Side-chain swaps in an antibody Fv against an Actinomycetota cyclase

An arginine on a helix of the target, right beside a glutamate, was the most distinctive residue of this site. The target was a cyclase from Actinomycetota, possibly just one domain of it, and the binder was an antibody Fv. All structures and binding outcomes here were computed, not measured.

Target sequence: MAFILGIFDTKDYETWKQMFDSDPAGRKEAATRHRVFRGVDNPNEVFVSVEFPSVEAAETFRERLLASGALANVTVEKEPTLAELVDETSY

Starting Fv: VH: EVQLEESGGGLVTPGGSLRLSCAASGYSLRNAFLSWVRQTPEKRLEWVAFIIRRGSFTSYPDTVKGRFTISRDDAKNTLYLQMSSLQSEDTAMYYCTRVYNGGMDYWGRGTTLTVSS VL: QAVVTQESALTTSPGETVTLTCRSSTGAVTIVYYANWVQEKPDHLFTGLIGATSNRAAGVPVRFSGSLIGGKAALTITGAQTEDEAIYFCALSSKFLTVFGGGTKLTVL

Predicted structure:
């Protein structure tokens, strides 16, 4: 399973979350799960993880996200980056 | 200085087919999100197709879905629009555009399609 | 199937501020719609001005700005110039489906 990971300064979290929930790039059609984390020291900083069933699905979604213009209104601290889960442990 | 040049327009009878081409210069299309937009004789703009980089996703309005196919050949730096089952309502000036930051920033000069019996 | 509506014509003078609006038949235009603004000048010369509601395209003069005002997308020209006389189209996009308005003819006298 593959992931798209990104970090953005939203400037206004509530406005960003409204846009995120509207799903401009079709995340709900392509992804299996998402997680959104807010920075403790800067609550307008978001860490976004979106999970996909394959590398191909994740790559297509990333292209749709970039084409949508959804990132034009945030500061991109980490560009949406393809990743694989290679280690996971519960403590 | 992105330059986009459409070609392949002409006169077609209803039910016919035609392929439009859009060649780019001053820019590598492999980096571009691309669309086709048409301007009707009534001066209305209508979006007709969109394609992402590498082409794994395309989008069309219902008016052309199933009849029009957008495609790209990044090695030839060229965008295509394959049109079939053409109708009189498809008569328009057709433009290729680059999509960047959610907008259509560069447009070609257009190529004319006339569907007439 | 939204219908996107713009003023059919507006007149301004050099140096004036003018605002063009873009409305959807389905309700208020919010941040969930990506508004685009495109300028058409004579001989079918199209230039994109604004994408994603407020992002000015490269090379577009700073006098052009995009925003949301009162449930509409807006294009504001601050200090209009005679070369700004043109037809301005807005387009509203959601999930890669785009609908254009009918265009506003701006006259600068």
């Amino acid at each position: 399973m593959a992931f798209i990971l990104g970090i953005f300064d939203t400037k206004d979290y509530e406005t960003w979350k409204q846009m995120f929930d509207s799903d401009p790039a079709g995340r709900k059609e392509a992804a299996t799960r998402h997680r959104v984390f807010r920075g403790v020291d800067n609550p307008n900083e978001v860490f976004v993880s979106v999970e996909f069933p394959s590398v191909e699905a994740a790559e297509t979604f990333r292209e749709r996200l970039l084409a949508s213009g959804a990132l034009a209104n945030v500061t991109v601290e980490k560009e949406p980056t393809l990743a694989e889960l290679v280690d996971e442990t519960s403590y | 200085e992105v330059q986009l040049e459409e070609s392949g327009g002409g006169l077609v009878t209803p039910g016919g087919s035609l392929r439009l081409s859009c060649a780019a210069s001053g820019y590598s299309l492999r980096n571009a999100f691309l669309s086709w937009v048409r301007q009707t004789p009534e001066k209305r703009l209508e979006w007709v197709a969109f394609i992402i980089r590498r082409g794994s996703f395309t989008s069309y309005p219902d008016t052309v879905k199933g009849r029009f196919t957008i495609s790209r050949d990044d090695a030839k730096n060229t965008l295509y629009l394959q049109m079939s089952s053409l109708q009189s309502e498809d008569t328009a000036m057709y433009y290729c555009t680059r999509v960047y930051n959610g907008g259509m920033d560069y447009w070609g000069r257009g190529t004319t399609l006339t569907v007439s019996s | 199937q939204a219908v996107v509506t713009q003023e059919s014509a507006l007149t301004t003078s050099p140096g004036e501020t003018v605002t063009l609006t873009c409305r959807s038949s389905t309700g208020a235009v919010t941040i969930v719609y990506y508004a685009n603004w495109v300028q058409e000048k004579p001989d079918h010369l199209f230039t994109g001005l604004i994408g994603a509601t407020s992002n000015r395209a490269a090379g577009v003069p700073v006098r052009f700005s995009g925003s949301l005002i009162g449930g509409k997308a807006a294009l504001t020209i601050t200090g209009a110039q005679t070369e700004d006389e043109a037809i301005y189209f807005c387009a509203l996009s959601s999930k890669f489906l785009t609908v254009f308005g009918g265009g506003t003819k701006l006259t600068v006298l």

Numbering runs sequentially along each chain and follows no antibody scheme. H: and L: mark the binder's heavy and light chains, and unprefixed residues belong to the target. Each round was built on the best design so far, called the template.

1. H:I52M and H:R53W changed CDR-H2, where H:Ile52 lay against Glu63 and Arg64, and H:Arg53 formed a salt bridge with Glu63. Taken as a pair, the swaps were predicted to bind the target far less tightly than the template. No reliable pose emerged. Tryptophan cannot replace the positive charge, which may have mattered, though the methionine could also have contributed.

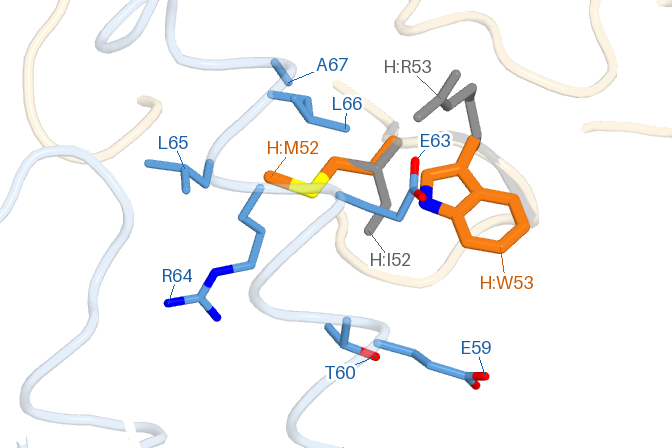
H:R53W and H:I52M laid onto the earlier pose near Glu63 and Arg64, with old side chains gray, new ones orange and target residues blue. The close-ups each come from a single predicted structure, whose polar contacts are dashed; the text goes by what most predictions agree on, which may be fewer bonds.

2. H:F33L replaced the CDR-H1 ring that rested on Glu63, Leu66 and Ala67, while H:I52V shortened the side chain against Glu63 and Arg64. The binder with these swaps badly underperformed the template in the prediction. It could not be placed with confidence, perhaps because the smaller side chains covered the helix poorly.

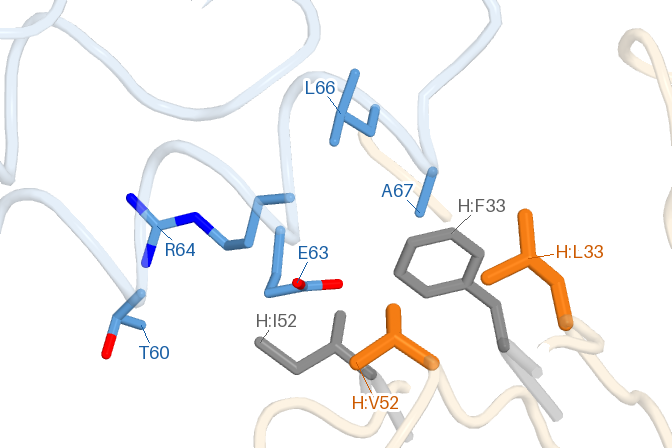
H:F33L and H:I52V beside Glu63, Arg64, Leu66 and Ala67.

3. H:F50Y added a hydroxyl to a CDR-H2 ring that grazed Ala67, and L:A52L enlarged a CDR-L2 residue that brushed Gly69, Ala72 and Asn73. With both engineered in, the target was expected to find the Fv a looser partner. H:Tyr50 still only grazed Ala67, L:Leu52 settled on Gly69, and L:Tyr34 lost Ala70. These contacts did not reveal which swap was responsible.

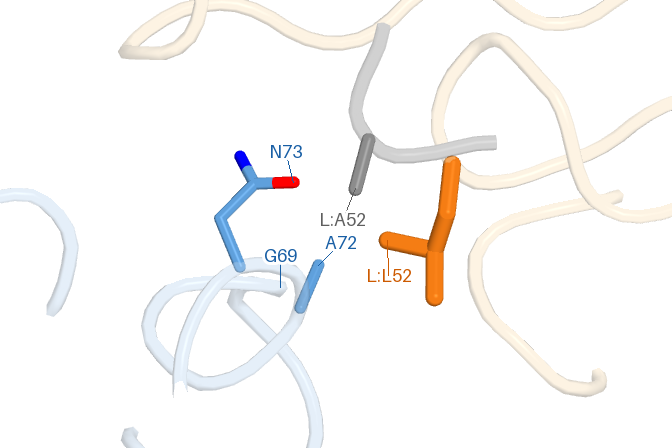
L:A52L near Gly69, Ala72 and Asn73.

4. This round tried H:F33I, removing the ring over Glu63, Leu66 and Ala67, with L:S54I, at a CDR-L2 serine just reaching Asn73. Binding dropped sharply, per model. No dependable pose was found. The resemblance to round 2 suggested that an aliphatic group could not stand in for flat H:Phe33, although neither round isolated that change.

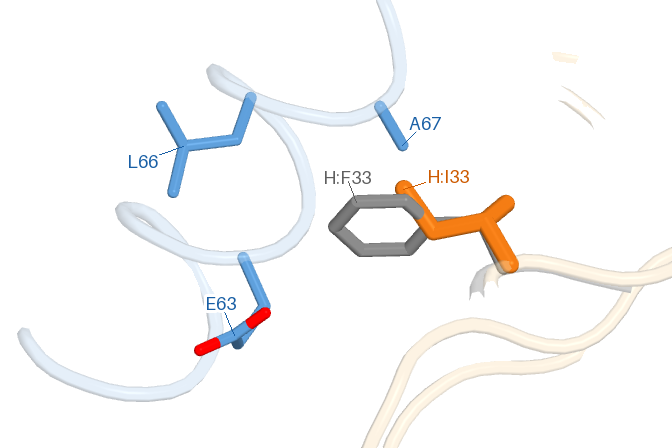
H:F33I beside Glu63, Leu66 and Ala67.

5. H:R53N replaced the arginine paired with Glu63, and L:N55Y altered a CDR-L2 residue that skimmed Ala72 and Asn73. The pair was computed to strongly disfavor complex formation. The binding geometry became uncertain. As in round 1, the missing charge was a plausible cause, but a second swap clouded the reading.

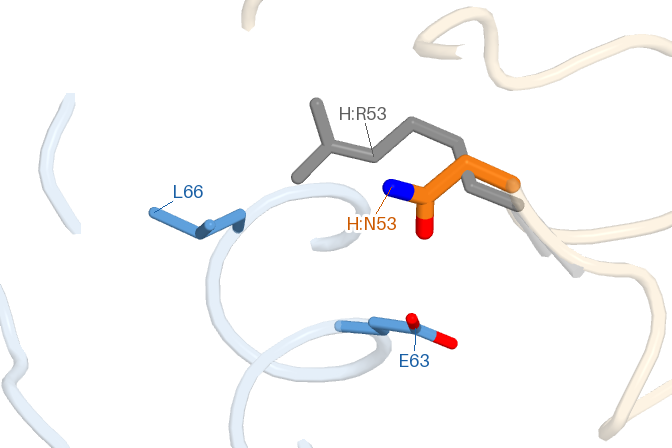
H:R53N near Glu63 and Leu66.

6. H:F50W enlarged the ring next to Ala67, and H:G102L gave a side chain to a CDR-H3 glycine in light contact with Ala67, Ser68 and Gly69. Taken together, they gave a variant predicted to bind less tightly than the template. H:Leu102 leaned on Ala67 and L:Tyr34 gained Gly69, but H:Trp50 held no lasting contact and H:Phe33 lost Glu63. The added bulk may have shifted the fit along the helix.

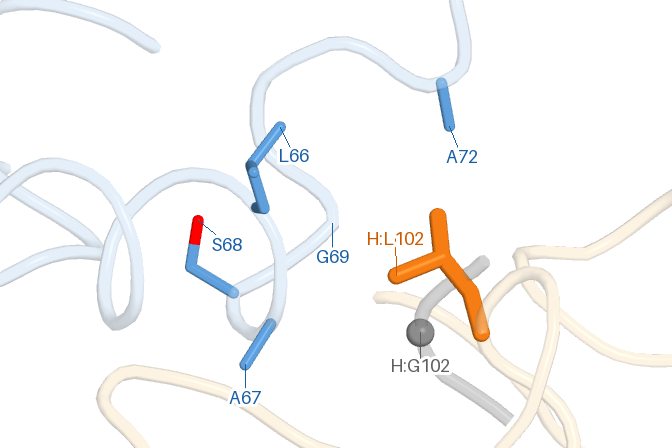
H:G102L beside Ala67, Ser68 and Gly69.

7. H:F57L removed a CDR-H2 ring lying against Arg64, and L:K95N shortened a CDR-L3 lysine resting on Asp23. The binder with both fell far short of the template in modelled binding. It had no trustworthy pose. Aromatic faces suit arginine and lysine complements aspartate, so either loss could have been costly.

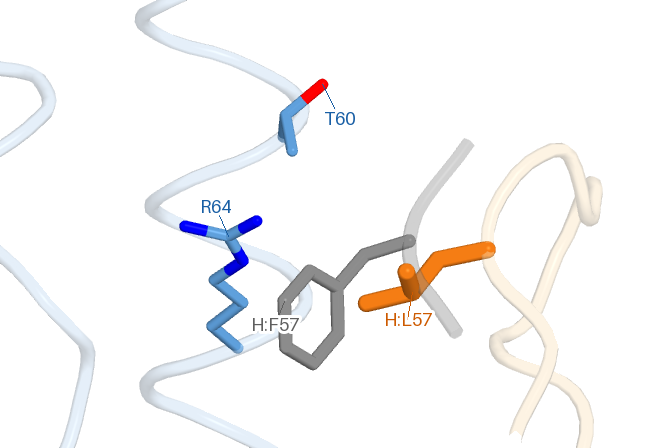
H:F57L near Thr60 and Arg64.

8. H:F50Y was made by itself, on the ring that grazed Ala67. With this swap built in, the target was predicted to find the Fv a much looser partner. No convincing placement remained, possibly because the hydroxyl lacked room or a hydrogen-bond partner. The milder loss in round 3 suggested that L:A52L had partly compensated.

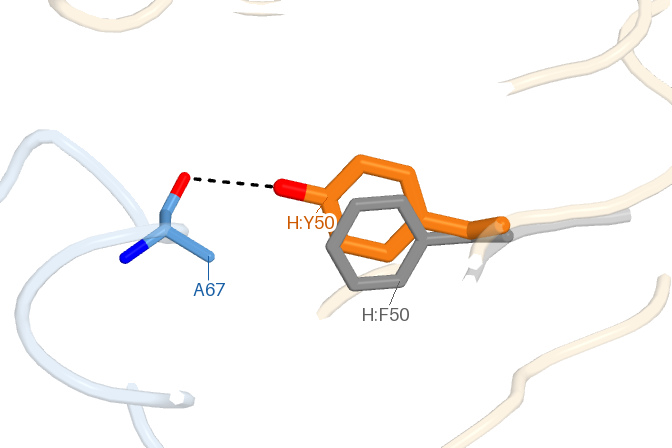
H:F50Y next to Ala67.

9. L:I31L was tried in CDR-L1, where the isoleucine sat against Thr15, Gln18 and Met19. Binding held about steady, per model, and the template was retained. L:Leu31 only brushed Thr15 and Met19, so close packing on this patch seemed to contribute little.

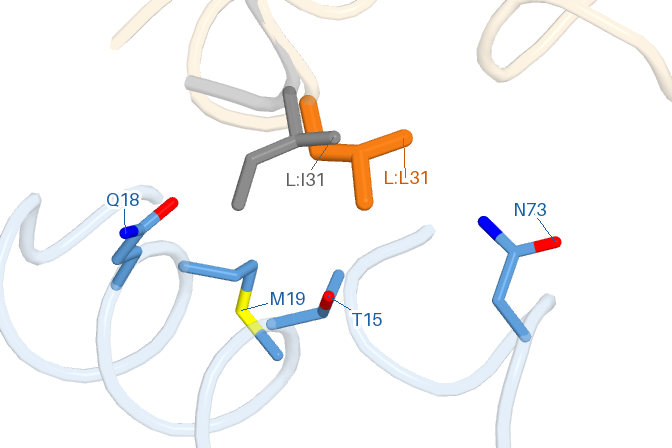
L:I31L near Thr15, Gln18 and Met19.

10. L:V32G removed a CDR-L1 side chain that pressed on Ser22. By the prediction, it likely favored complex formation, and the variant became the template. L:Gly32 hardly reached Ser22, but L:Lys95 gained a hydrogen bond to the Ser22 backbone and a backbone-to-backbone bond with Pro24, while L:Tyr34 picked up Gly69. Removing the valine may have let the light chain settle closer.

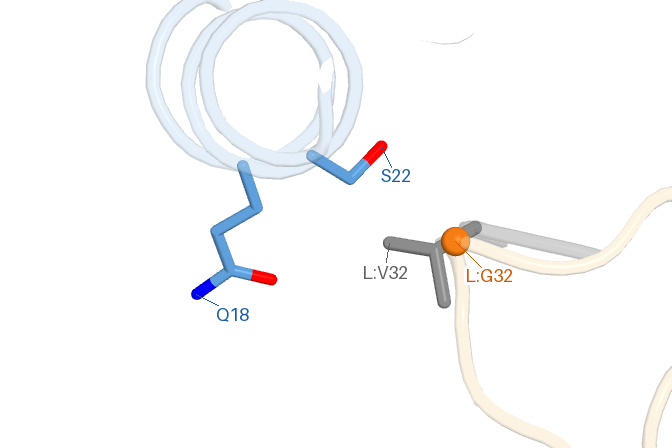
L:V32G near Gln18 and Ser22.

11. H:F50W replaced a ring now seated on Ala67, and H:R54K changed a CDR-H2 arginine with no consistent target contact. Taken as a whole, the variant was expected to bind far less tightly than the template. Neither new residue engaged the target steadily, and L:Ala52 lost Gly69. Together with round 6, this cast suspicion on the larger indole ring without clearing the lysine.

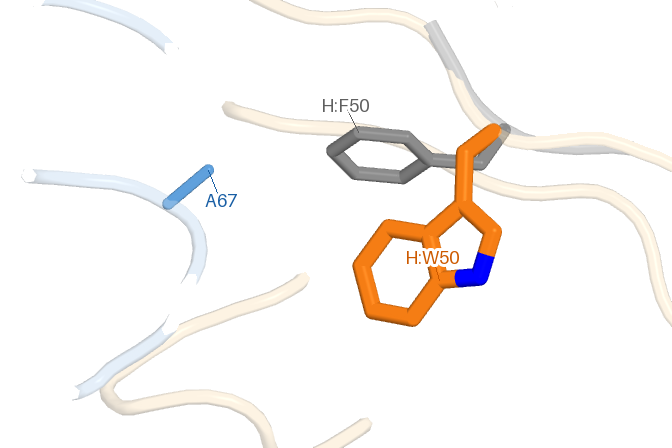
H:F50W next to Ala67.

12. H:I52R put a charge where isoleucine met Glu63 and Arg64, and H:S56G removed a CDR-H2 serine that touched and hydrogen-bonded Thr60. The binder with these swaps was computed to trail the template by a wide margin. Its pose was unresolved. Crowding or repulsion near Arg64 could explain that, as could the loss of the hydroxyl.

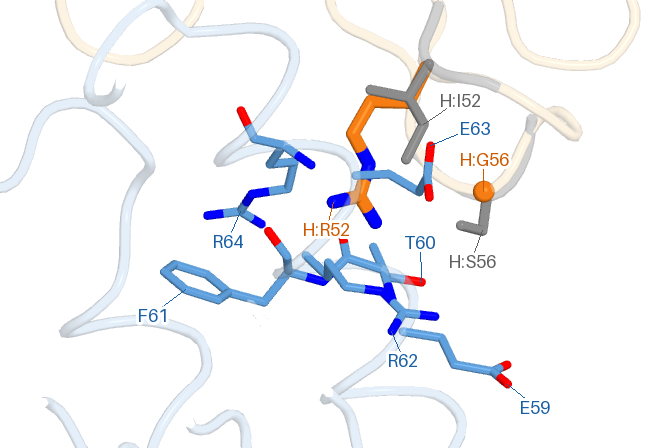
H:I52R and H:S56G laid onto the earlier pose near Thr60, Glu63 and Arg64.

13. L:Y34V trimmed a CDR-L1 ring spanning Pro24, Ser68, Gly69 and Ala70, and L:K95Q replaced the lysine bonded to the backbones of Ser22, Asp23 and Pro24. With both introduced, the target was predicted to find the Fv a tighter partner, and both joined the template. L:Val34 merely skimmed Ser68. L:Gln95 kept the Asp23 and Pro24 bonds and nestled against Pro24 and Gly26. Glutamine may have fitted that loop better, but the credit belonged to the pair.

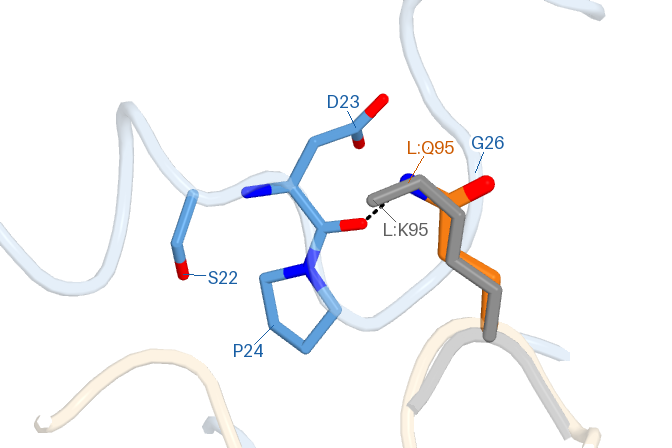
L:K95Q beside Ser22, Asp23, Pro24 and Gly26.

14. L:I31V was tried, shortening the side chain on Thr15, Gln18 and Met19. Modelled binding stayed about level, so the swap was not carried forward. L:Val31 kept Gln18 and Met19, again suggesting tolerance for similar aliphatic residues.

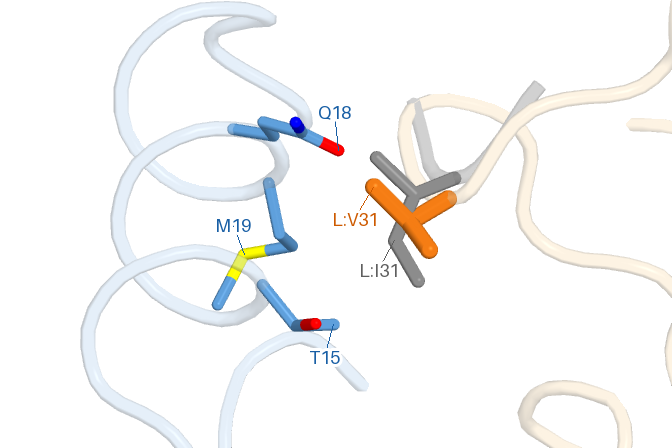
L:I31V near Thr15, Gln18 and Met19.

15. L:S94N enlarged a CDR-L3 serine in slight contact with Pro24. It was predicted to disfavor complex formation heavily. L:Asn94 found no stable contact. Across the interface, H:Ile52 lost Arg64 and H:Ser56 lost Thr60, while H:Phe57 gained Thr60 and the L:Gly32 backbone bonded to Ser22. Such distant changes suggested that the whole Fv had shifted.

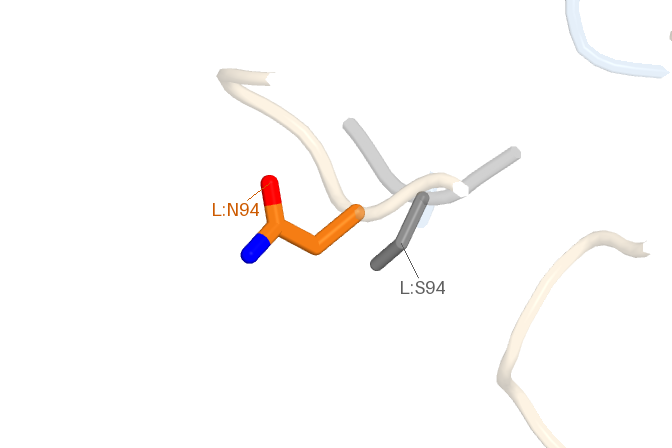
L:S94N, with no target residue close enough to draw.

16. H:F50G deleted the ring on Ala67, and L:G32A added a methyl where glycine brushed Ser22 and Pro24. Taken jointly, the swaps gave far weaker predicted binding than the template. H:Gly50 had no steady contact, L:Ala32 just reached Ser22, and H:Gly102 lost a backbone hydrogen bond with Ala67. An empty space at H:50 may have unsettled CDR-H3, though the alanine's share was unknown.

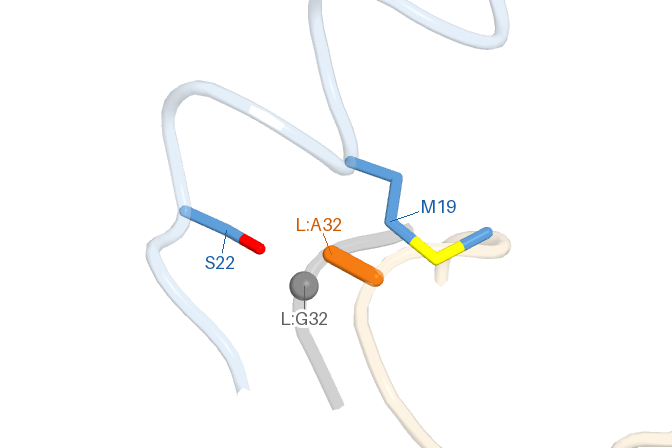
L:G32A near Met19 and Ser22.

17. L:Q95N shortened the glutamine that bonded to the Asp23 and Pro24 backbones and lay against Pro24 and Gly26. The binder with this swap underperformed the template in the calculation. Only the backbone-to-backbone bond with Pro24 survived. The amide, now one methylene shorter, probably could not reach the loop.

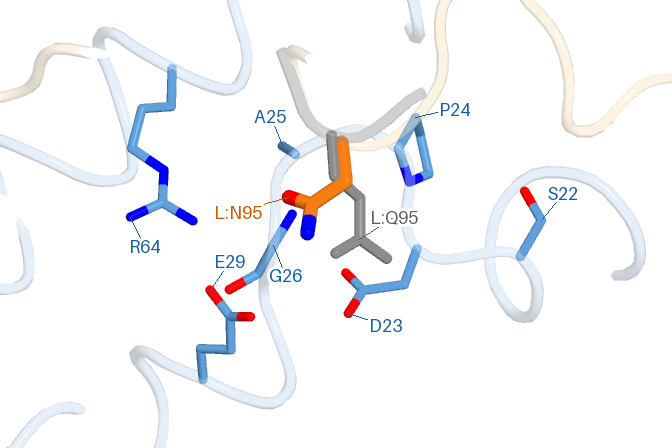
L:Q95N beside Asp23, Pro24 and Gly26.

18. H:G102A added a methyl to the glycine backbone-bonded to Ala67, and L:F96N replaced a CDR-L3 ring touching Ala25, Arg64, Ala67 and Ser68. With both engineered in, the target was expected to find the Fv a tighter partner, and this became the template. H:Ala102 kept its bond, while L:Asn96 hydrogen-bonded to the backbone and side chain of Arg64. The L:Gln95 backbone also bonded to Arg64, and H:Arg54 gained a salt bridge with Glu59, although packing was lost between H:Ser56 and Thr60 and between L:Ile31 and Met19. Polar partners for Arg64 plausibly helped, but neither swap was tested alone.

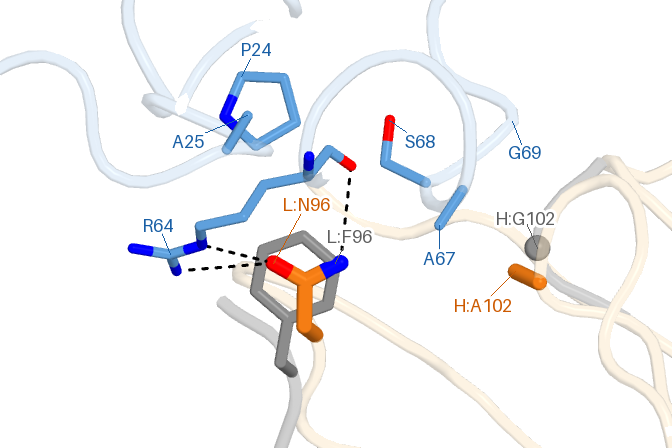
L:F96N and H:G102A near Ala25, Arg64, Ala67 and Ser68.

The round 18 design was the best overall, carrying H:G102A, L:V32G, L:Y34V, L:K95Q and L:F96N. Its predicted binding was far better than the starting Fv's, and its interface was modelled with confidence.

Final Fv: VH: EVQLEESGGGLVTPGGSLRLSCAASGYSLRNAFLSWVRQTPEKRLEWVAFIIRRGSFTSYPDTVKGRFTISRDDAKNTLYLQMSSLQSEDTAMYYCTRVYNAGMDYWGRGTTLTVSS VL: QAVVTQESALTTSPGETVTLTCRSSTGAVTIGYVANWVQEKPDHLFTGLIGATSNRAAGVPVRFSGSLIGGKAALTITGAQTEDEAIYFCALSSQNLTVFGGGTKLTVL

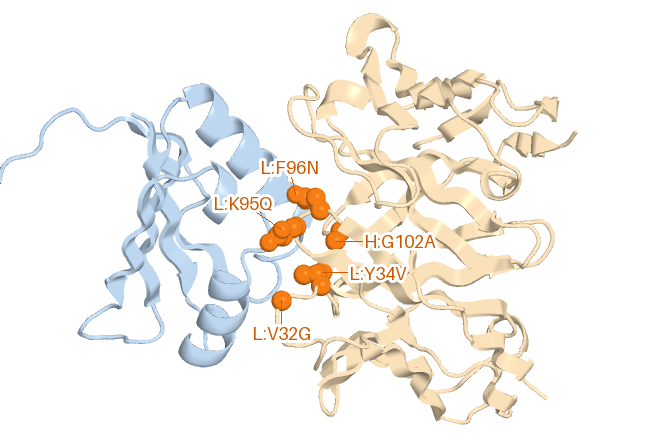
The whole final complex, with the target pale blue, the binder pale orange and side chains that differ from the start as orange spheres.

The predictions favored leaving the heavy chain's grip on the helix from Glu59 to Ala67 intact. That meant phenyl rings at H:33, H:50 and H:57, isoleucine at H:52, a hydroxyl at H:56 for Thr60, and arginines at H:53 and H:54 facing Glu63 and Glu59. Of these positions, only H:50 was changed alone, so the case for the others rested on paired swaps and contacts.

On the light chain, they favored glycine at L:32, serine at L:94 and a glutamine at L:95 long enough to reach the Asp23 to Gly26 loop, accompanied by valine at L:34. Asparagine at L:96, bonding to Arg64, was favored in combination with alanine at H:102, and L:31 accepted isoleucine, leucine or valine. They argued against resizing H:Phe50, removing the charge opposite Glu63, and placing asparagine at L:94 or L:95.